Nanobody replacements against a Staphylococcus massiliensis acetyltransferase

The surface this nanobody (VHH) covers on the GCN5-related N-acetyltransferase from Staphylococcus massiliensis is made of helical segments, an acidic loop and a small part of one strand. Every structure and effect described here is a prediction, and none rests on a binding measurement.

Target sequence: MLKIADTKEALNHCFEIRKQVFVDEQGVPPSLEIDQYEDEATHVLLTEYGCPIATGRFREYKDGIKIERVAVIKSHRKLGLGKKVLDYIEYQAKSNNKTKFYLNAQTQAIPFYESLGYYKYGDVFKDAGISHYAMVKEA

Starting nanobody: EVQLVESGGGLVQPGGSLRLSCAASGGTFSKLNLGWFRQAPGKEREFVAAIIVRTGYTAYADSVKGRFTISADNSKNTAYLQMNSLKPEDTAVYYCAKVKERGSYDWGQGTLVTVSS

Backbone model:
Amino acid sequence: MLKIADTKEALNHCFEIRKQVFVDEQGVPPSLEIDQYEDEATHVLLTEYGCPIATGRFREYKDGIKIERVAVIKSHRKLGLGKKVLDYIEYQAKSNNKTKFYLNAQTQAIPFYESLGYYKYGDVFKDAGISHYAMVKEA
Amino acid sequence: EVQLVESGGGLVQPGGSLRLSCAASGGTFSKLNLGWFRQAPGKEREFVAAIIVRTGYTAYADSVKGRFTISADNSKNTAYLQMNSLKPEDTAVYYCAKVKERGSYDWGQGTLVTVSS
């Protein structure tokens, strides 16, 4: 089930999912995966049958929120779980009167975010060697 | 503004142990993400270990897994690097770092570790 990760155990599950997806699978150096926003951000965790399977985080950003670190473990992809995480984050943000949602999408993920109402802006840029576009959704 | 001061470096024989300290001041320690990096002469600075102080989550470079342990003590505003089973290739200046945006750090001054017979 989806929840805010507000315990040490739940937060560490979020970080372990990120390690599996970004470090082990995508090759992001461990030194680049952790950043200064870990304490500021609100982390979300999806568990199924006691197993941590998906995560994301969000923080205040400009006139809305920034959504970051959305990850689903490989064995559970293509089951709509990324959308579930995003929907939950957007719902939490709306509950705090934040209706503008920012993210940086890897270029291969752009069609996924466009199907959810996000649109690109600005130019392509690299982060940890991976091409991205900034995207935004207004609810 | 957080300031970082490393200590605990020195000369040690292969197979020996050292514990490095990184004292932090000027901020809220429990909100920091801290790392250790090292730089051997003529080489680039390389990642060693990191800790999310709030949760105790740790990450290590493959070259040090099983030998080095990063930890933090909130009561002393200090992070530690326990280095065991030291090898000559561990010889370097070791830097404590405050993690900022990806790939961006605030650095301490460094402490020299020499592993030699």

Numbering is sequential along each chain and follows no antibody scheme. On the target, L11, N12, F15 and E16 lie in a helix, P30 to L32 form a helical turn, I34 to Y37 make the loop, E38 and D39 are helical again, and D127 is in the strand. Each mutant is compared with the parent sequence, meaning the best design up to that point, and all replacements are in the binder.

1. Replacing Y to T at position 57 (CDR2) and V to I at position 99 (CDR3) gives a large predicted loss. In the parent sequence, Y57 lies against the target's N12, F15 and I34, while V99 touches the target's D35. The mutant cannot be placed reliably. Threonine is probably too short to cover what the ring covers, though the pair does not separate the two effects.

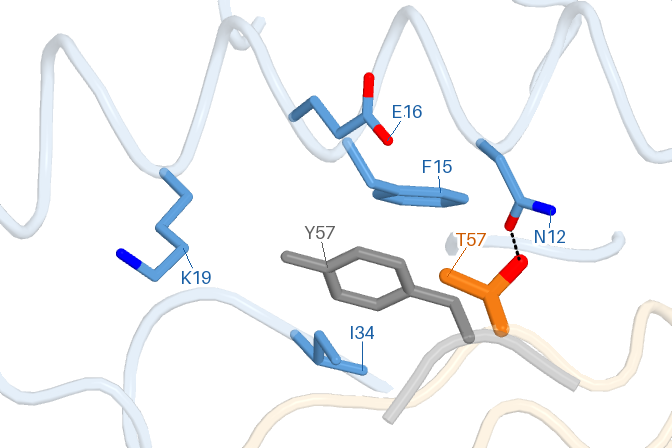
Y to T at position 57 near the target's N12, F15 and I34, with the old side chain gray, the new one orange and target residues blue. Here and below, any dashes link polar atoms that lie close in one sampled model; some don't hold up in repeat predictions, and the text doesn't count them.

2. With I to L at position 52 (CDR2) and R to A at position 102 (CDR3), the modelled interface deteriorates sharply. I52 rests on the target's F15 and I34. R102 hydrogen-bonds to the backbone of the target's L32 and forms a salt bridge with D127, although it also sits near the like-charged R69. Alanine can make neither polar interaction, and leucine branches differently from isoleucine. With no dependable model of the mutant, either could be responsible.

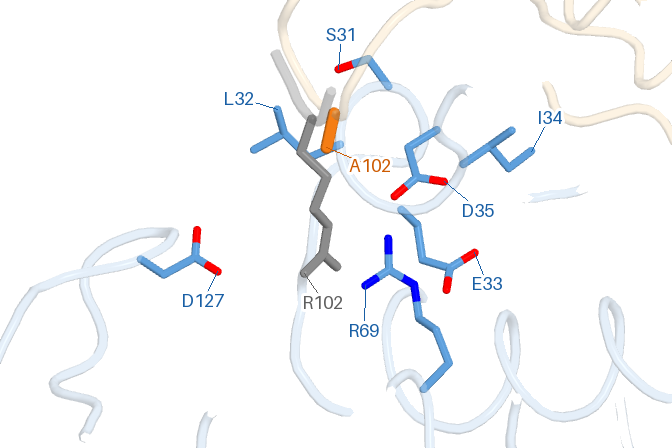
R to A at position 102, with the target's L32, R69 and D127.

3. The pair I to L at position 52 and Y to M at position 57 is predicted to be strongly deleterious. Both original residues meet the target's F15 and I34, so one hydrophobic patch is altered from two sides, and the binding mode becomes uncertain. Since both newcomers are hydrophobic, I infer that shape matters here too.

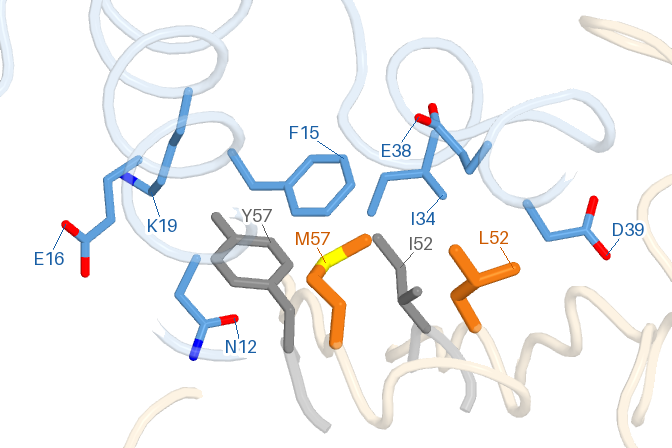
Y to M at position 57 and I to L at position 52, around the target's F15 and I34.

4. T to S at position 55 (CDR2), together with Y to T at position 57, is predicted to be very harmful. T55 touches the target's L11 and hydrogen-bonds to N12. Serine keeps the hydroxyl but drops the methyl, so with the Y57 ring also gone, much less nonpolar surface is available to the helix. No trustworthy complex emerges.

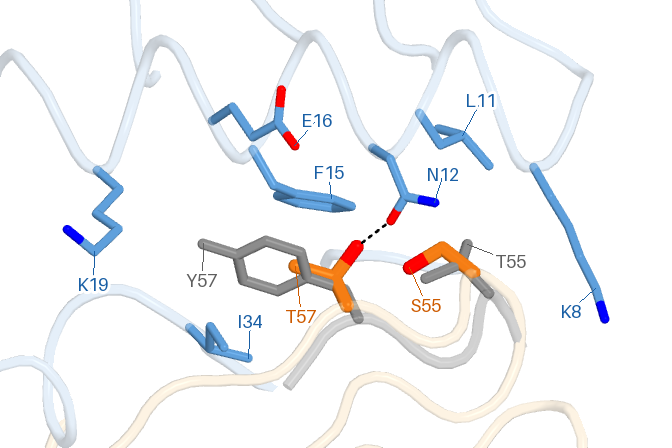
Y to T at position 57 and T to S at position 55, beside the target's L11, N12 and F15.

5. In CDR3, G to Y at position 103 and Y to L at position 105 bring a large predicted loss. G103 only grazes the target's L32, and Y105 hydrogen-bonds to the backbone of the target's S31. A leucine side chain cannot make that bond, and replacing glycine may restrict the loop's shape. Both explanations are tentative, because the mutant's placement is unresolved.

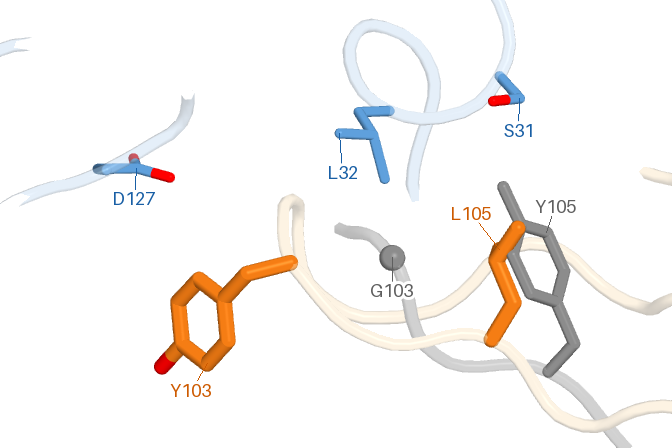
G to Y at position 103 and Y to L at position 105, near the target's S31 and L32.

6. With T to V at position 55 and V to I at position 99, the modelled interface improves. Valine swaps threonine's hydroxyl for a methyl and contacts the target's K8, L11 and F15, with its backbone hydrogen-bonding to N12. That plausibly suits a largely nonpolar spot. I99 still touches the target's D35. Elsewhere, the binder's E101 settles against Y37, while its K100 loses a backbone bond to Q36 and its R102 no longer rests on L32. Both replacements enter the parent sequence, which also points to position 57 as the likelier problem in mutant 1.

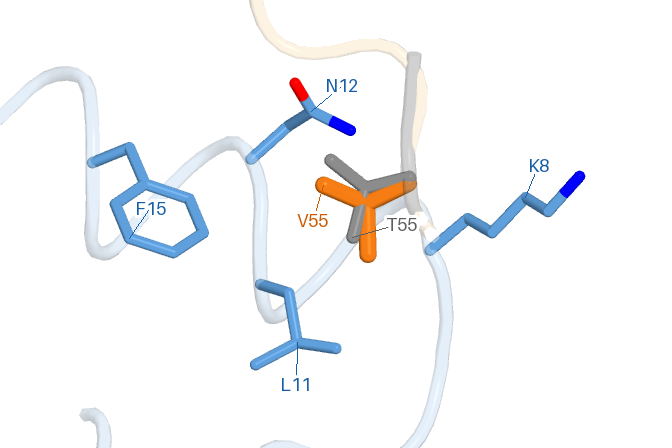
T to V at position 55, with the target's K8, L11, N12 and F15.

7. R to S at position 54 (CDR2) plus S to T at position 104 (CDR3) is predicted to be advantageous. R54 has a salt bridge to the target's D39, whereas serine just brushes K8 and D39. Position 104 has no persistent target contact before or after, and the binder's I99 now reaches the target's I34. The contacts do not really explain the gain, but the salt bridge appears dispensable. Both replacements are carried forward.

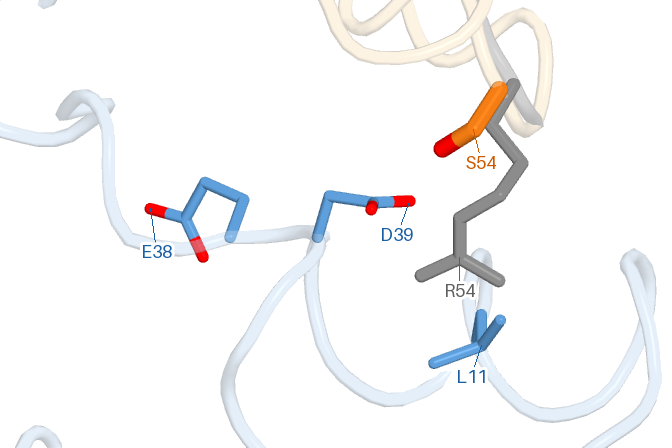
R to S at position 54, near the target's L11, E38 and D39.

8. Combining K to S at position 31 (CDR1) with Y to G at position 57 is predicted to be severely damaging. K31 lies against the target's D39, and Y57 now spans its N12, F15, E16 and I34. Glycine removes that side chain entirely, and serine gives up a positive charge beside an acidic residue. As with the earlier mutants lacking Y57, the model finds no convincing arrangement.

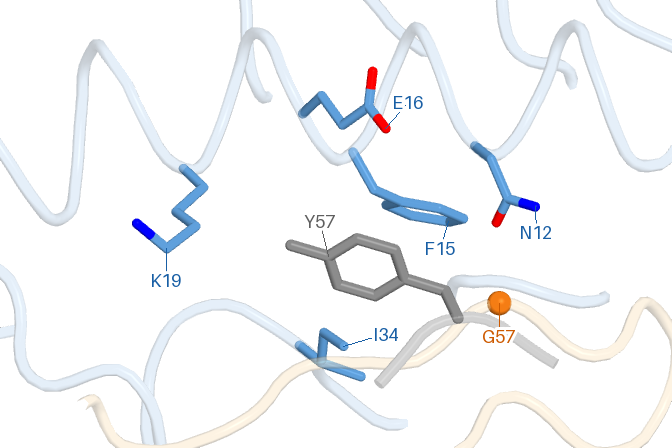
Y to G at position 57, facing the target's N12, F15, E16 and I34.

9. A predicted loss follows S to T at position 54 and G to D at position 56, both in CDR2. Threonine skims the target's K8 and D39 much as serine does. D56 makes marginal contact with K8, where glycine has no steady partner, and the binder's K100 picks up Q36. These contacts leave the loss unexplained, although the turn may favor glycine's flexibility.

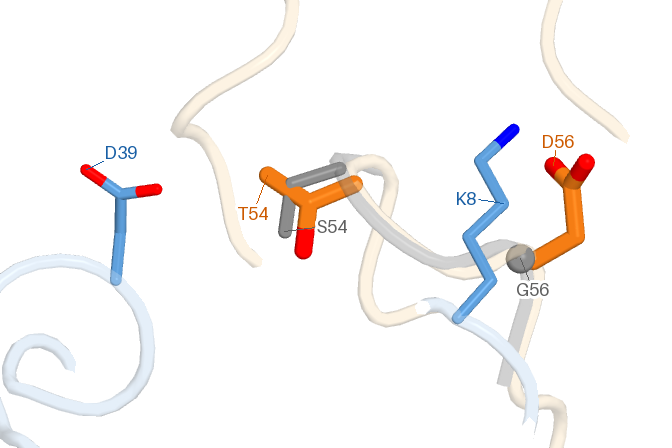
S to T at position 54 and G to D at position 56, with the target's K8 and D39.

10. N to D at position 33 (CDR1) with E to D at position 101 (CDR3) is predicted to be deleterious. D33 keeps asparagine's contacts with the target's I34 and E38 but loses its hydrogen bond to the D35 backbone. The shorter D101 still touches the target's Y37, but no longer hydrogen-bonds to it and sits close to D35. Lost bonds and like-charge repulsion probably outweigh the salt bridge that the binder's R102 makes with D127 in this mutant.

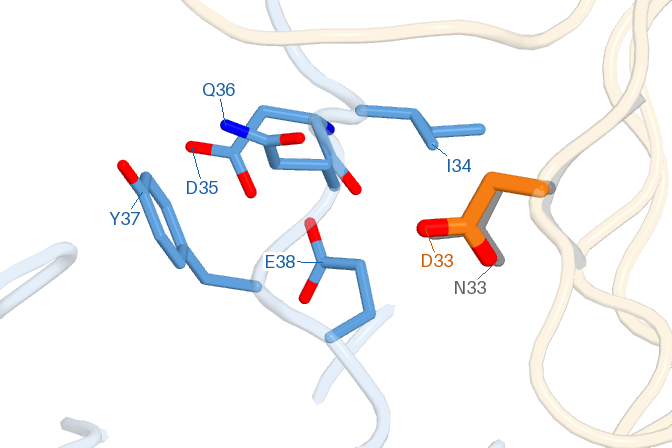
N to D at position 33, beside the target's I34, D35 and E38.

11. The modelled interface deteriorates badly with N to Y at position 33 and I to V at position 99. In the parent sequence, both residues sit against the target's I34 and D35, and the mutant has no credible bound model. Valine is already compatible with a bound structure in the starting design, so I suspect that tyrosine is too bulky for this spot.

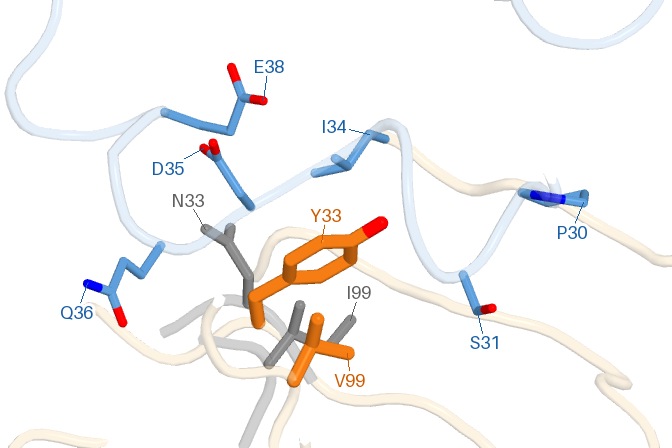
N to Y at position 33 and I to V at position 99, around the target's I34, D35 and E38.

12. N to S at position 33 and Y to H at position 105 give a large predicted gain. Serine retains the hydrogen bond to the target's D35 backbone while shedding asparagine's contacts with I34 and E38. Histidine loses tyrosine's bond to the target's S31 and only grazes it. The binder's K100 and E101 both gain contact with Q36, E101 adding a backbone hydrogen bond, while Y57 leaves N12. Smaller side chains may let CDR3 seat better on the target's loop. This mutant becomes the parent sequence.

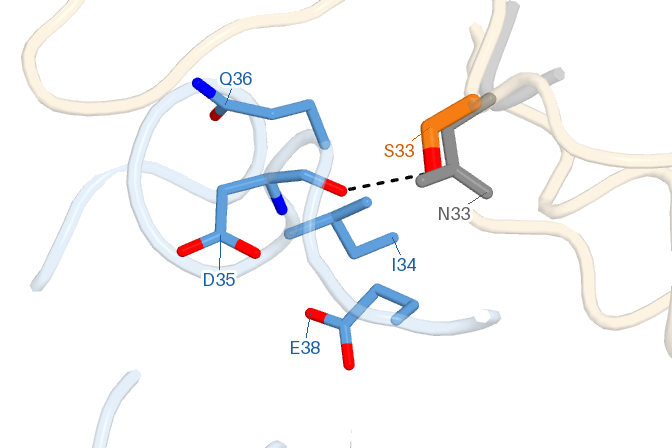
N to S at position 33, with the target's I34, D35, Q36 and E38.

13. K to Y at position 31 and V to W at position 55 are together predicted to be very harmful. Tyrosine has only a faint contact with the target's D39, where lysine lies against it. Tryptophan keeps the target's L11 but loses F15, and the binder's Y57 loses E16. The large ring may disturb how CDR2 sits on the helix, though the missing positive charge could also contribute.

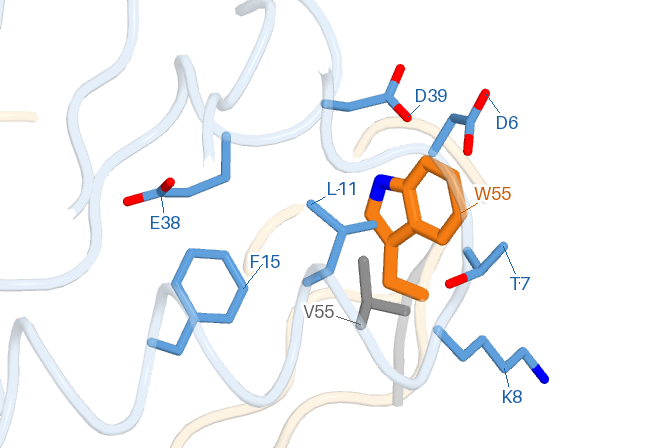
V to W at position 55, near the target's K8, L11 and F15.

14. Two reversions, S to N at position 33 and I to V at position 99, produce a large predicted loss. Asparagine keeps the bond to the target's D35 backbone and regains I34 and E38, valine still touches I34, and the binder's Y57 recovers N12. However, the binder's S54 and E101 lose hydrogen bonds to D39 and Y37, respectively. Together with mutant 12, this suggests that serine at 33 allows a better overall fit, though neither mutant isolates it.

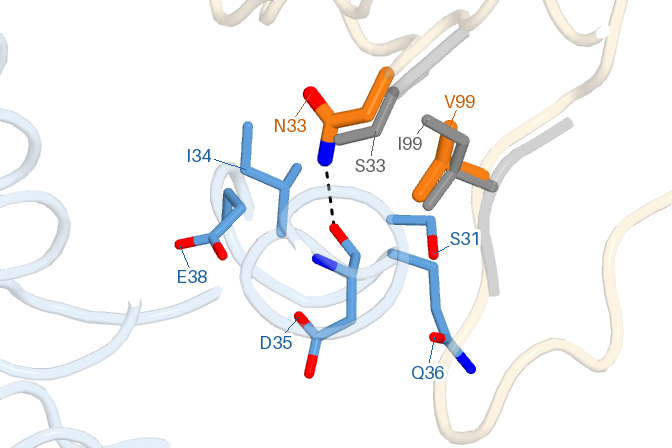
S to N at position 33 and I to V at position 99, with the target's I34, D35 and E38.

15. In CDR3, K to P at position 100 with G to T at position 103 is predicted to be highly damaging. Proline meets the target's L32 and D35 in place of lysine's Q36, and threonine loses glycine's light touch on L32. The binder's E101 gives up its hydrogen bonds to Q36 and Y37 for a backbone bond to S31, and R102 moves onto L32. Both replacements restrict the backbone, which probably pulls CDR3 away from its former partners.

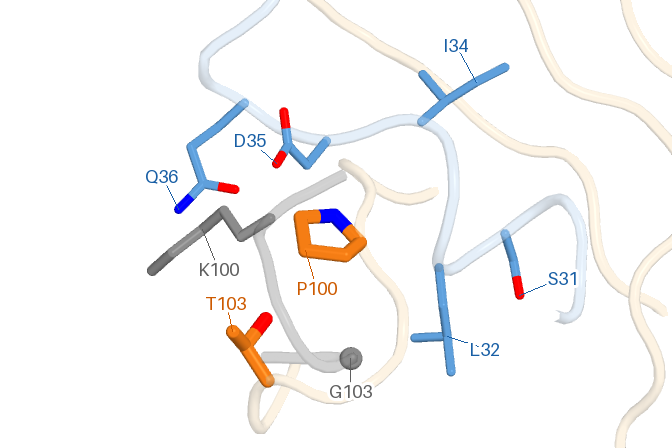
K to P at position 100 and G to T at position 103, near the target's L32, D35 and Q36.

16. With V to L at position 55 and K to E at position 100, the modelled interface deteriorates greatly. V55 fits against the target's L11 and F15, and K100 against Q36. Leucine may be too long for the first site, while glutamate brings negative charge toward an already acidic loop. The mutant cannot be positioned with confidence, so the cause stays open.

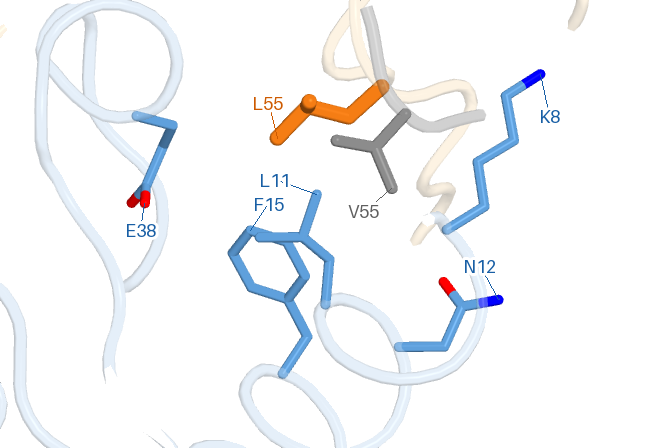
V to L at position 55, beside the target's L11, N12 and F15.

The best design overall is mutant 12, a large predicted gain over the start, with a confidently modelled interface. It carries S33, S54, V55, I99, T104 and H105.

Final nanobody: EVQLVESGGGLVQPGGSLRLSCAASGGTFSKLSLGWFRQAPGKEREFVAAIIVSVGYTAYADSVKGRFTISADNSKNTAYLQMNSLKPEDTAVYYCAKIKERGTHDWGQGTLVTVSS

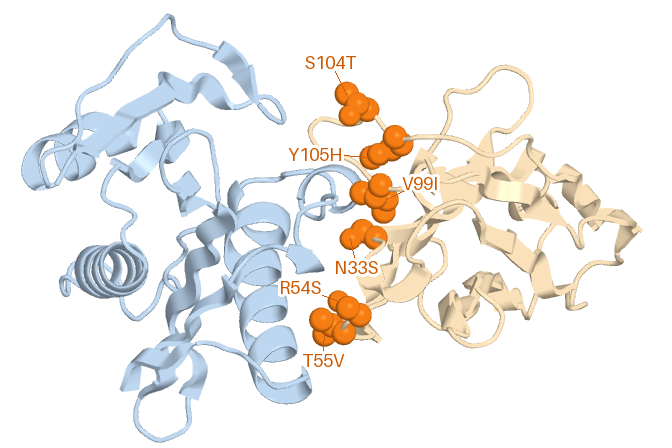
The final complex, with the target pale blue, the binder pale orange and side chains that differ from the start as orange spheres.

Because the replacements come in pairs, preferences at single positions are inferences. The predictions favor close-fitting hydrophobic cover of the target's L11, F15 and I34, supplied by the binder's I52, Y57, I99 and a compact V55. The framework residues F37 and F47, never varied, cover the target's P30 and S31 between them.

Along the acidic stretch, the predictions favor well-placed hydrogen bonds: a small S33 to the target's D35 backbone, S54 to D39, and E101, with its full reach, to Q36 and Y37. The binder's K31, K100 and R102 stay beside D39, Q36 and D127, respectively, and histidine at 105 is accepted without a bond to S31. The changes to avoid, on these predictions, are removing the ring at 57, adding bulk at 33 or 55, introducing acidic side chains at 33 or 100, restricting the CDR3 backbone, and replacing the glycines at 56 and 103.